The target is an antibiotic biosynthesis monooxygenase from Sulfolobaceae.

Target sequence, possibly a single domain: MVSAIITYKVKSEKIKDFEEKAMAMIGLLRKNAKGLNDIKLYRNVEDFTEYIIYMEWENITELMEFPFYSYFKDIMEYGSKNVLIEKPKLRILG

Starting nanobody, numbered sequentially along the chain: QVQLVESGGGSVQAGGSLRLSCAASGVTDPILRMGWFRQAPGKQREFVAAINDMFEFIYYADSVKGRFTITRDNAKNTMYLQMDSLKPEDTAVYYCNARISSKGRPSEKYWGQGTQVTVSS

Predicted complex (target, then binder):
Amino acid sequence: MVSAIITYKVKSEKIKDFEEKAMAMIGLLRKNAKGLNDIKLYRNVEDFTEYIIYMEWENITELMEFPFYSYFKDIMEYGSKNVLIEKPKLRILG
Amino acid sequence: QVQLVESGGGSVQAGGSLRLSCAASGVTDPILRMGWFRQAPGKQREFVAAINDMFEFIYYADSVKGRFTITRDNAKNTMYLQMDSLKPEDTAVYYCNARISSKGRPSEKYWGQGTQVTVSS
């Protein structure tokens, strides 16, 4: 069991776009990702441009591979260029 | 056309050090991840360490955390694995792996041919 978070900093004018794409991505992960046990989106109530996706995975190998599923490639590239202030940061919690 | 070539393997005594290299050539699209996997005789290939450009994060297997250090020289398209405090259970063939972007198509994984690491007690 591996827990991880991904921190996102979102351009203020792109908040709605980010939330729609994040929820679509979460839906695809829940449906298709091998070894995903839980996934949740959180927003910082003191800074509405900051989000965390929390995930629990069976093992680190499955966590490592999910960003490269074909159905996420274009979404992640678009997000990095057009929606986010900076590249997302991943941290392993345990 | 993409080729990954490992080097730096060999034999050492327990407690010793080795440094593996993986040079990537023929790369025209962004490298999204580079990593090391290993396979001991009679066992499945297992993850060792990786550098992931999407998240600016370095991953280590628990069994090597604190002993191995992965680094990357982007100018040379070369990844390194510094292996310190080596143990007999680190004995394996070590494989370099890269995941490389492909515009309009799924990213592709590439593997090197492997380099043997043998740790004697």

All structures and binding effects described here are computed, and none is measured.

## Variant 1: E56V and F57R

With E56V and F57R in CDR2, the nanobody is less likely to bind, by the model. The swaps make the loop more positive, but neither this variant nor the starting design is placed reliably on the target, so contacts cannot explain the result.

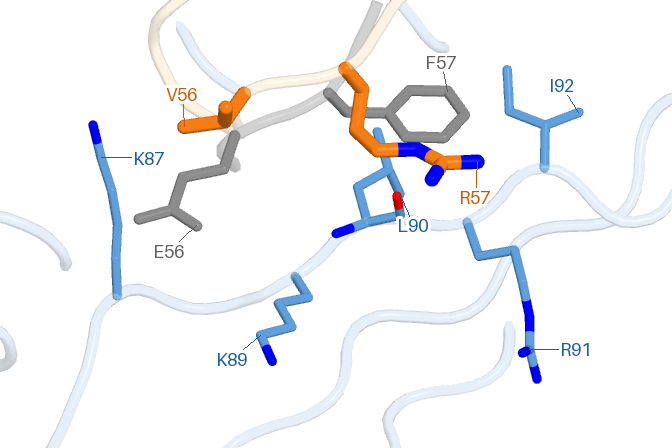
E56V and F57R near target K87, K89, L90 and I92, with old side chains gray, new ones orange and target residues blue. In every panel, a dashed line is a polar contact in that particular model; the description keeps to bonds found in a majority of the models.

## Variant 2: F57L and S101D

Pairing F57L in CDR2 with S101D in CDR3 leaves computed binding about level. A smaller hydrophobic side chain and an added negative charge still yield no trustworthy arrangement, and the starting design remains the baseline.

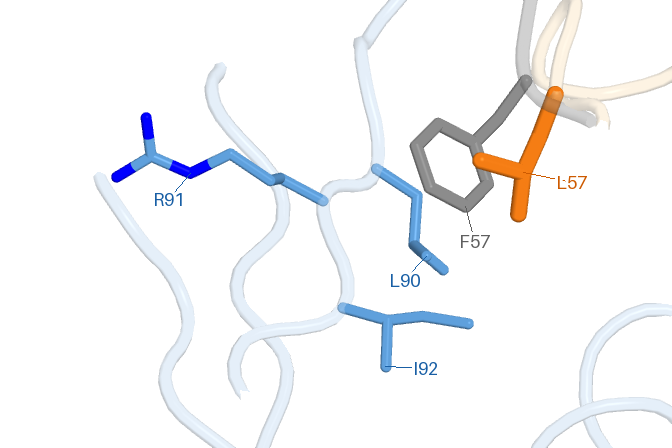
F57L beside target L90, R91 and I92.

## Variant 3: R33L and Y59M

R33L in CDR1 and Y59M in CDR2 are together predicted to be damaging. They remove a positive charge and an aromatic ring, but the nanobody's position is too uncertain to say which matters.

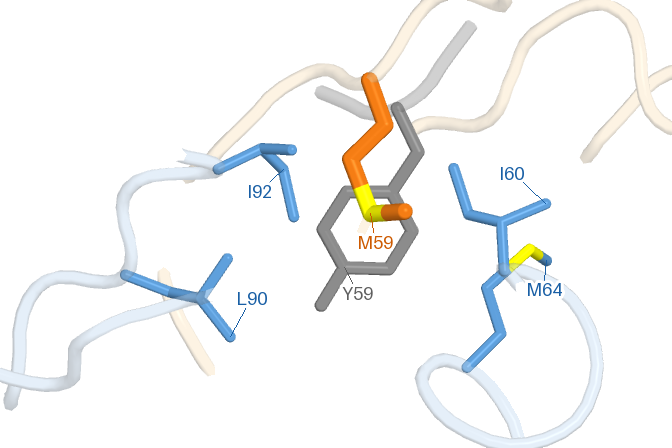
Y59M near target I60, M64, L90 and I92.

## Variant 4: N52M and F55Y

With N52M and F55Y in CDR2, the modelled interface improves greatly, and this variant becomes the baseline. The nanobody now has a well-defined position. Its M52 rests against target F68, while Y55 lies among target I6, P67, P88, K89 and L90 and forms a backbone-to-backbone hydrogen bond with L90.

Methionine plausibly suits an aromatic neighbour better than polar asparagine, and tyrosine preserves a broad ring for a mostly nonpolar patch. Their separate contributions are unknown.

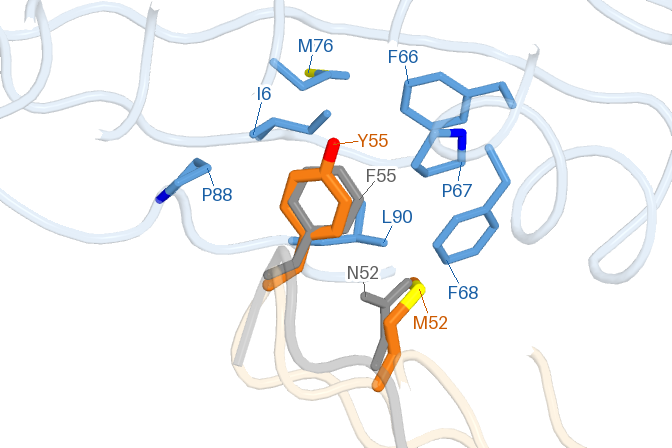
N52M and F55Y among target I6, P67, F68, P88 and L90.

## Variant 5: L32F and E56D

L32F in CDR1 and E56D in CDR2 are predicted to be tolerated, without clear gain. Binder F32 keeps leucine's contact with target F68 and also reaches K73. Shortening the acid at 56 trades contact with target K89 for a salt bridge to K87. Gains and losses around the interface may cancel, and neither swap is kept here.

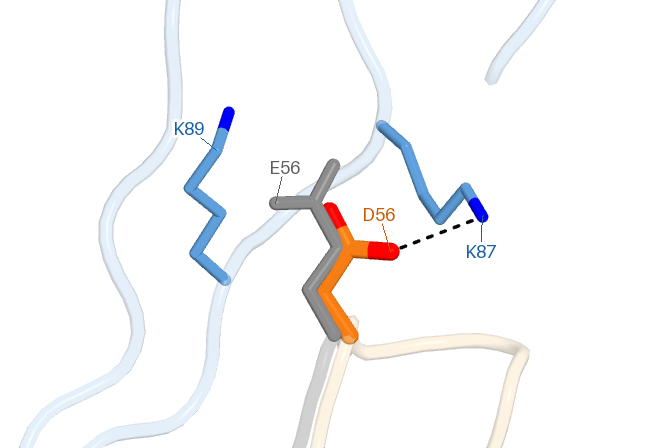
E56D beside target K87 and K89.

## Variant 6: L32F and R99S

When L32F comes with R99S in CDR3, computed binding goes down. Binder R99 has a salt bridge to target E65 and leans on F68, whereas serine makes no lasting contact. The nanobody shifts, moving its residue 32 from target F68 to Y69 and breaking its R33 bridge to target E65. Since L32F is tolerated in variant 5, losing the arginine is the likelier cause.

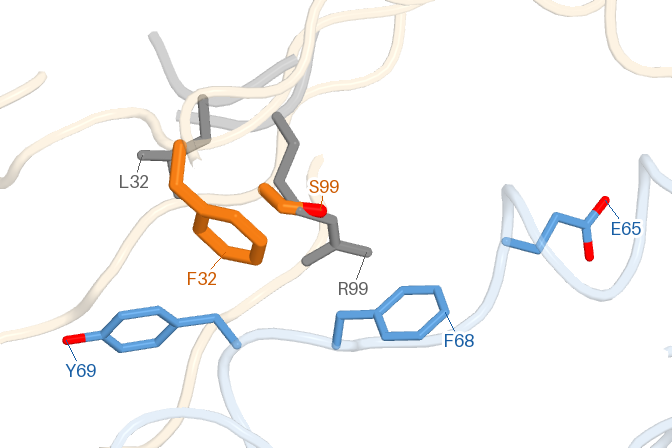
L32F and R99S near target E65, F68 and Y69.

## Variant 7: E56D and F57G

The variant carrying E56D and F57G is predicted to bind more tightly and becomes the baseline. Residue 56 again leaves target K89 to pair with K87. Glycine gives up the ring's contacts with target M64, L90 and I92, but binder M52 now meets M64, and framework F47 gains a backbone hydrogen bond to target T61. Removing bulk may let the loop settle, although F57G is never tested alone.

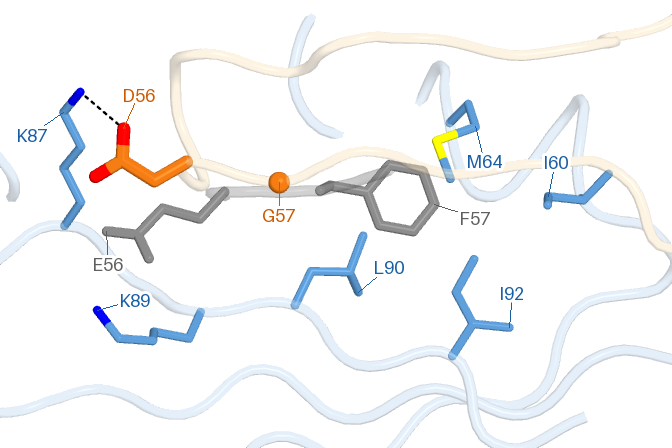
E56D and F57G with target M64, K87, K89, L90 and I92.

## Variant 8: Y55I and Y59F

After the CDR2 swaps Y55I and Y59F, the modelled interface deteriorates sharply. Isoleucine retains target P88 and L90 and adds I6, P67 and M76. Phenylalanine stays against target M64, L90 and I92, but lacks the hydroxyl that bonds to the L90 backbone. Binder F47 also loses target T61. The added nonpolar contacts apparently cannot make up for these losses.

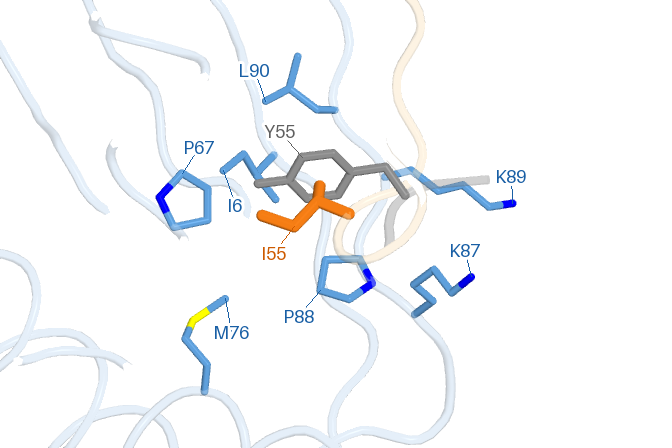
Y55I among target I6, P67, M76, P88 and L90.

## Variant 9: L32F and R33F

L32F and R33F, neighbours in CDR1, are predicted to be advantageous, and both enter the baseline. Residue 32 moves from target F68 to Y69. Binder R33 has a salt bridge to target E65, a hydrogen bond to the M64 backbone and contact with F68, while F33 only grazes M64.

The nanobody repositions, so that framework R45 pairs with target E65 and framework F37 meets target T61 and E65. The benefit may come from this rearrangement, which gives the target's acid a new partner.

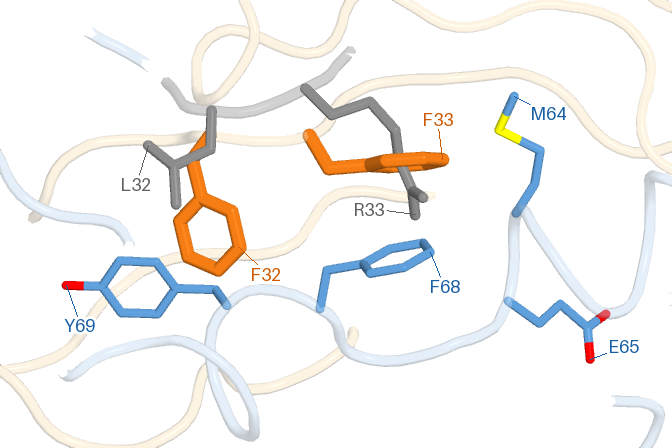
L32F and R33F near target M64, E65, F68 and Y69.

## Variant 10: D29E and M54Q

D29E in CDR1 and M54Q in CDR2 leave computed binding essentially unchanged, so the baseline stands. Neither acid at 29 engages the target consistently. Glutamine at 54 keeps methionine's contact with target M76 but loses Y69, suggesting some latitude at this position.

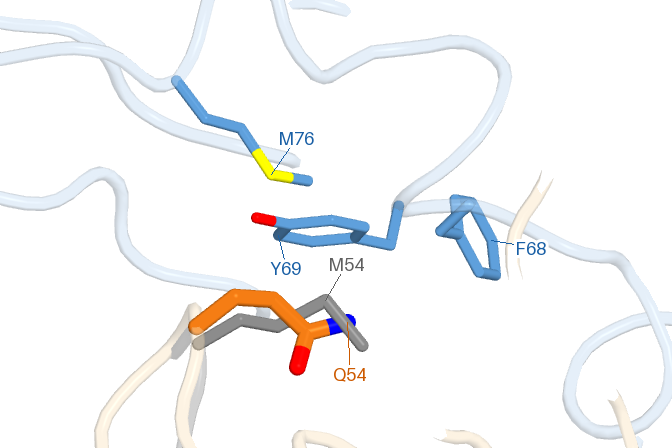
M54Q beside target F68, Y69 and M76.

## Variant 11: Y59V and R99G

Y59V and R99G make the nanobody far less likely to bind, by the model. Valine touches only target I92, losing M64, L90 and the hydrogen bond. Glycine merely brushes target F68, where arginine bonds to the backbone of M64 and F66 and lies against E65. The nanobody shifts, probably because two anchoring side chains are cut short at once.

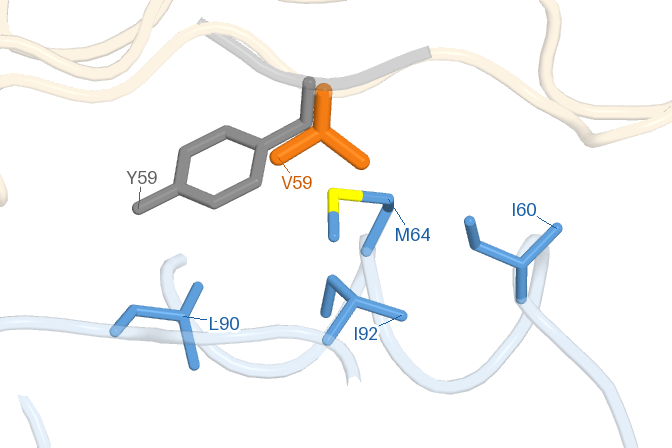
Y59V near target I60, M64, L90 and I92.

## Variant 12: F32L and S101D

With F32L and S101D, the nanobody is predicted to bind more weakly. Both positions lose contact with target Y69, and leucine returns to target F68. Binder D101 forms a salt bridge with target K73 but also sits near the acidic E77. Repulsion there, along with the loss of Y69, may outweigh the new bridge.

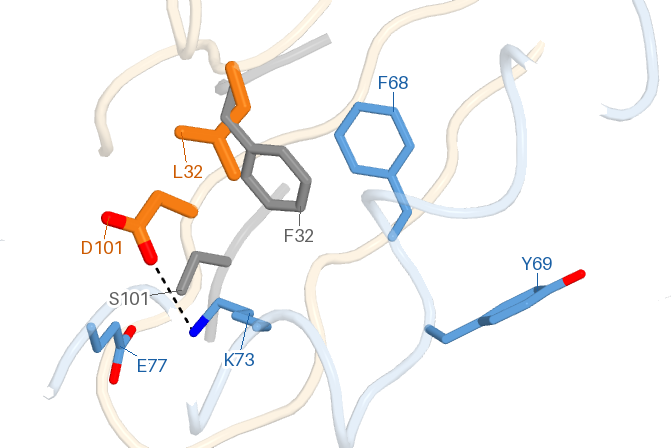
F32L and S101D with target F68, Y69, K73 and E77.

## Variant 13: D56F and P106K

D56F in CDR2 and P106K in CDR3 send computed binding steeply down. Phenylalanine finds target M76 and L90 but forfeits the salt bridge to K87, and binder D53 loses its backbone hydrogen bond to that same lysine. Position 106 gives up only a faint contact with target S70, so disruption around K87 seems the better explanation.

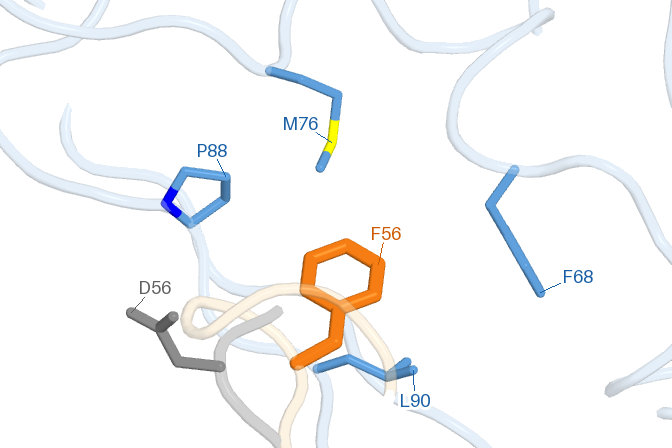
D56F near target F68, M76, P88 and L90, with the old binder laid onto the new pose.

## Variant 14: F33G and Y59F

Combining F33G with Y59F is predicted to be damaging. Glycine loses just a marginal contact with target M64. Binder F59 still meets target M64, L90 and I92 but cannot hydrogen-bond to L90, and binder D56 loses its bridge to target K87. The missing hydroxyl is again a suspect, though glycine might also loosen CDR1.

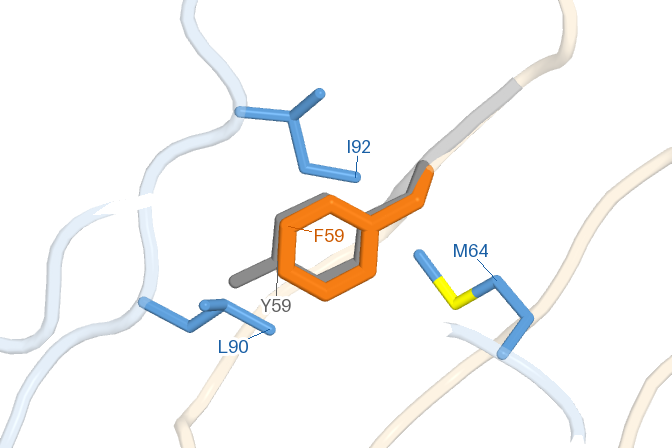
Y59F beside target M64, L90 and I92.

## Variant 15: Y59L and R105Y

Y59L in CDR2 and R105Y in CDR3 give a variant predicted to bind much more weakly. It can no longer be placed reliably, so its contacts are unknown. In the baseline, R105 only skims target K73, which makes the loss of the well-engaged Y59 the more plausible cause.

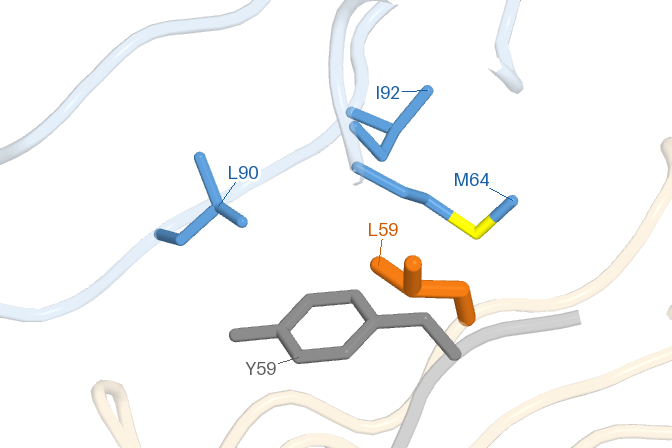
Y59L near target M64, L90 and I92.

## Variant 16: F32Y and K109E

With F32Y in CDR1 and K109E in CDR3, the modelled interface deteriorates, and the baseline stays. Either ring at 32 rests on target Y69. Binder K109 donates a hydrogen bond to the backbone of target E65, whereas glutamate finds no stable partner. The charge reversal is probably responsible, despite new backbone hydrogen bonds from binder S102 and R105 to target K73.

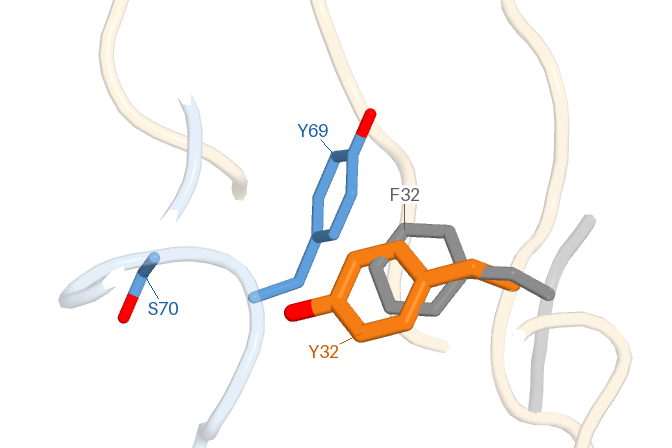
F32Y beside target Y69 and S70.

## What the predictions favor

The best design overall is variant 9, which carries L32F, R33F, N52M, F55Y, E56D and F57G. It has a confidently modelled interface and is predicted to bind far more tightly than the starting nanobody.

Final sequence: QVQLVESGGGSVQAGGSLRLSCAASGVTDPIFFMGWFRQAPGKQREFVAAIMDMYDGIYYADSVKGRFTITRDNAKNTMYLQMDSLKPEDTAVYYCNARISSKGRPSEKYWGQGTQVTVSS

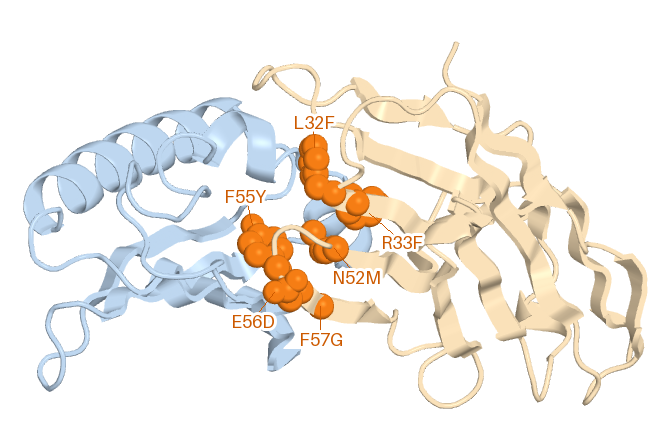
The whole final complex, with the target pale blue, the binder pale orange and side chains that differ from the start as orange spheres.

Because the swaps come in pairs, preferences at single positions are inferences. The predictions favor covering the target's nonpolar surface around I6, M64, L90 and I92 with methionine at binder position 52 and tyrosines at 55 and 59. Y59 combines a ring with a hydrogen bond to the target backbone, and every variant replacing it fares worse in the model. Position 57 can be as small as glycine. Phenylalanines at 32 and 33 are favored as a pair, with F32 against target Y69.

Around this core, the predictions favor a short acid at binder position 56 for target K87. They also favor long, positive side chains at 45, 99 and 109, which engage target E65 and the nearby backbone.

The swaps to avoid are those that remove the Y59 hydroxyl, shorten R99, put a bulky nonpolar group at 56 or make 109 acidic. An acid at 101, close to target E77, also looks risky. In these models, extra nonpolar contact is no dependable substitute for a well-placed polar interaction.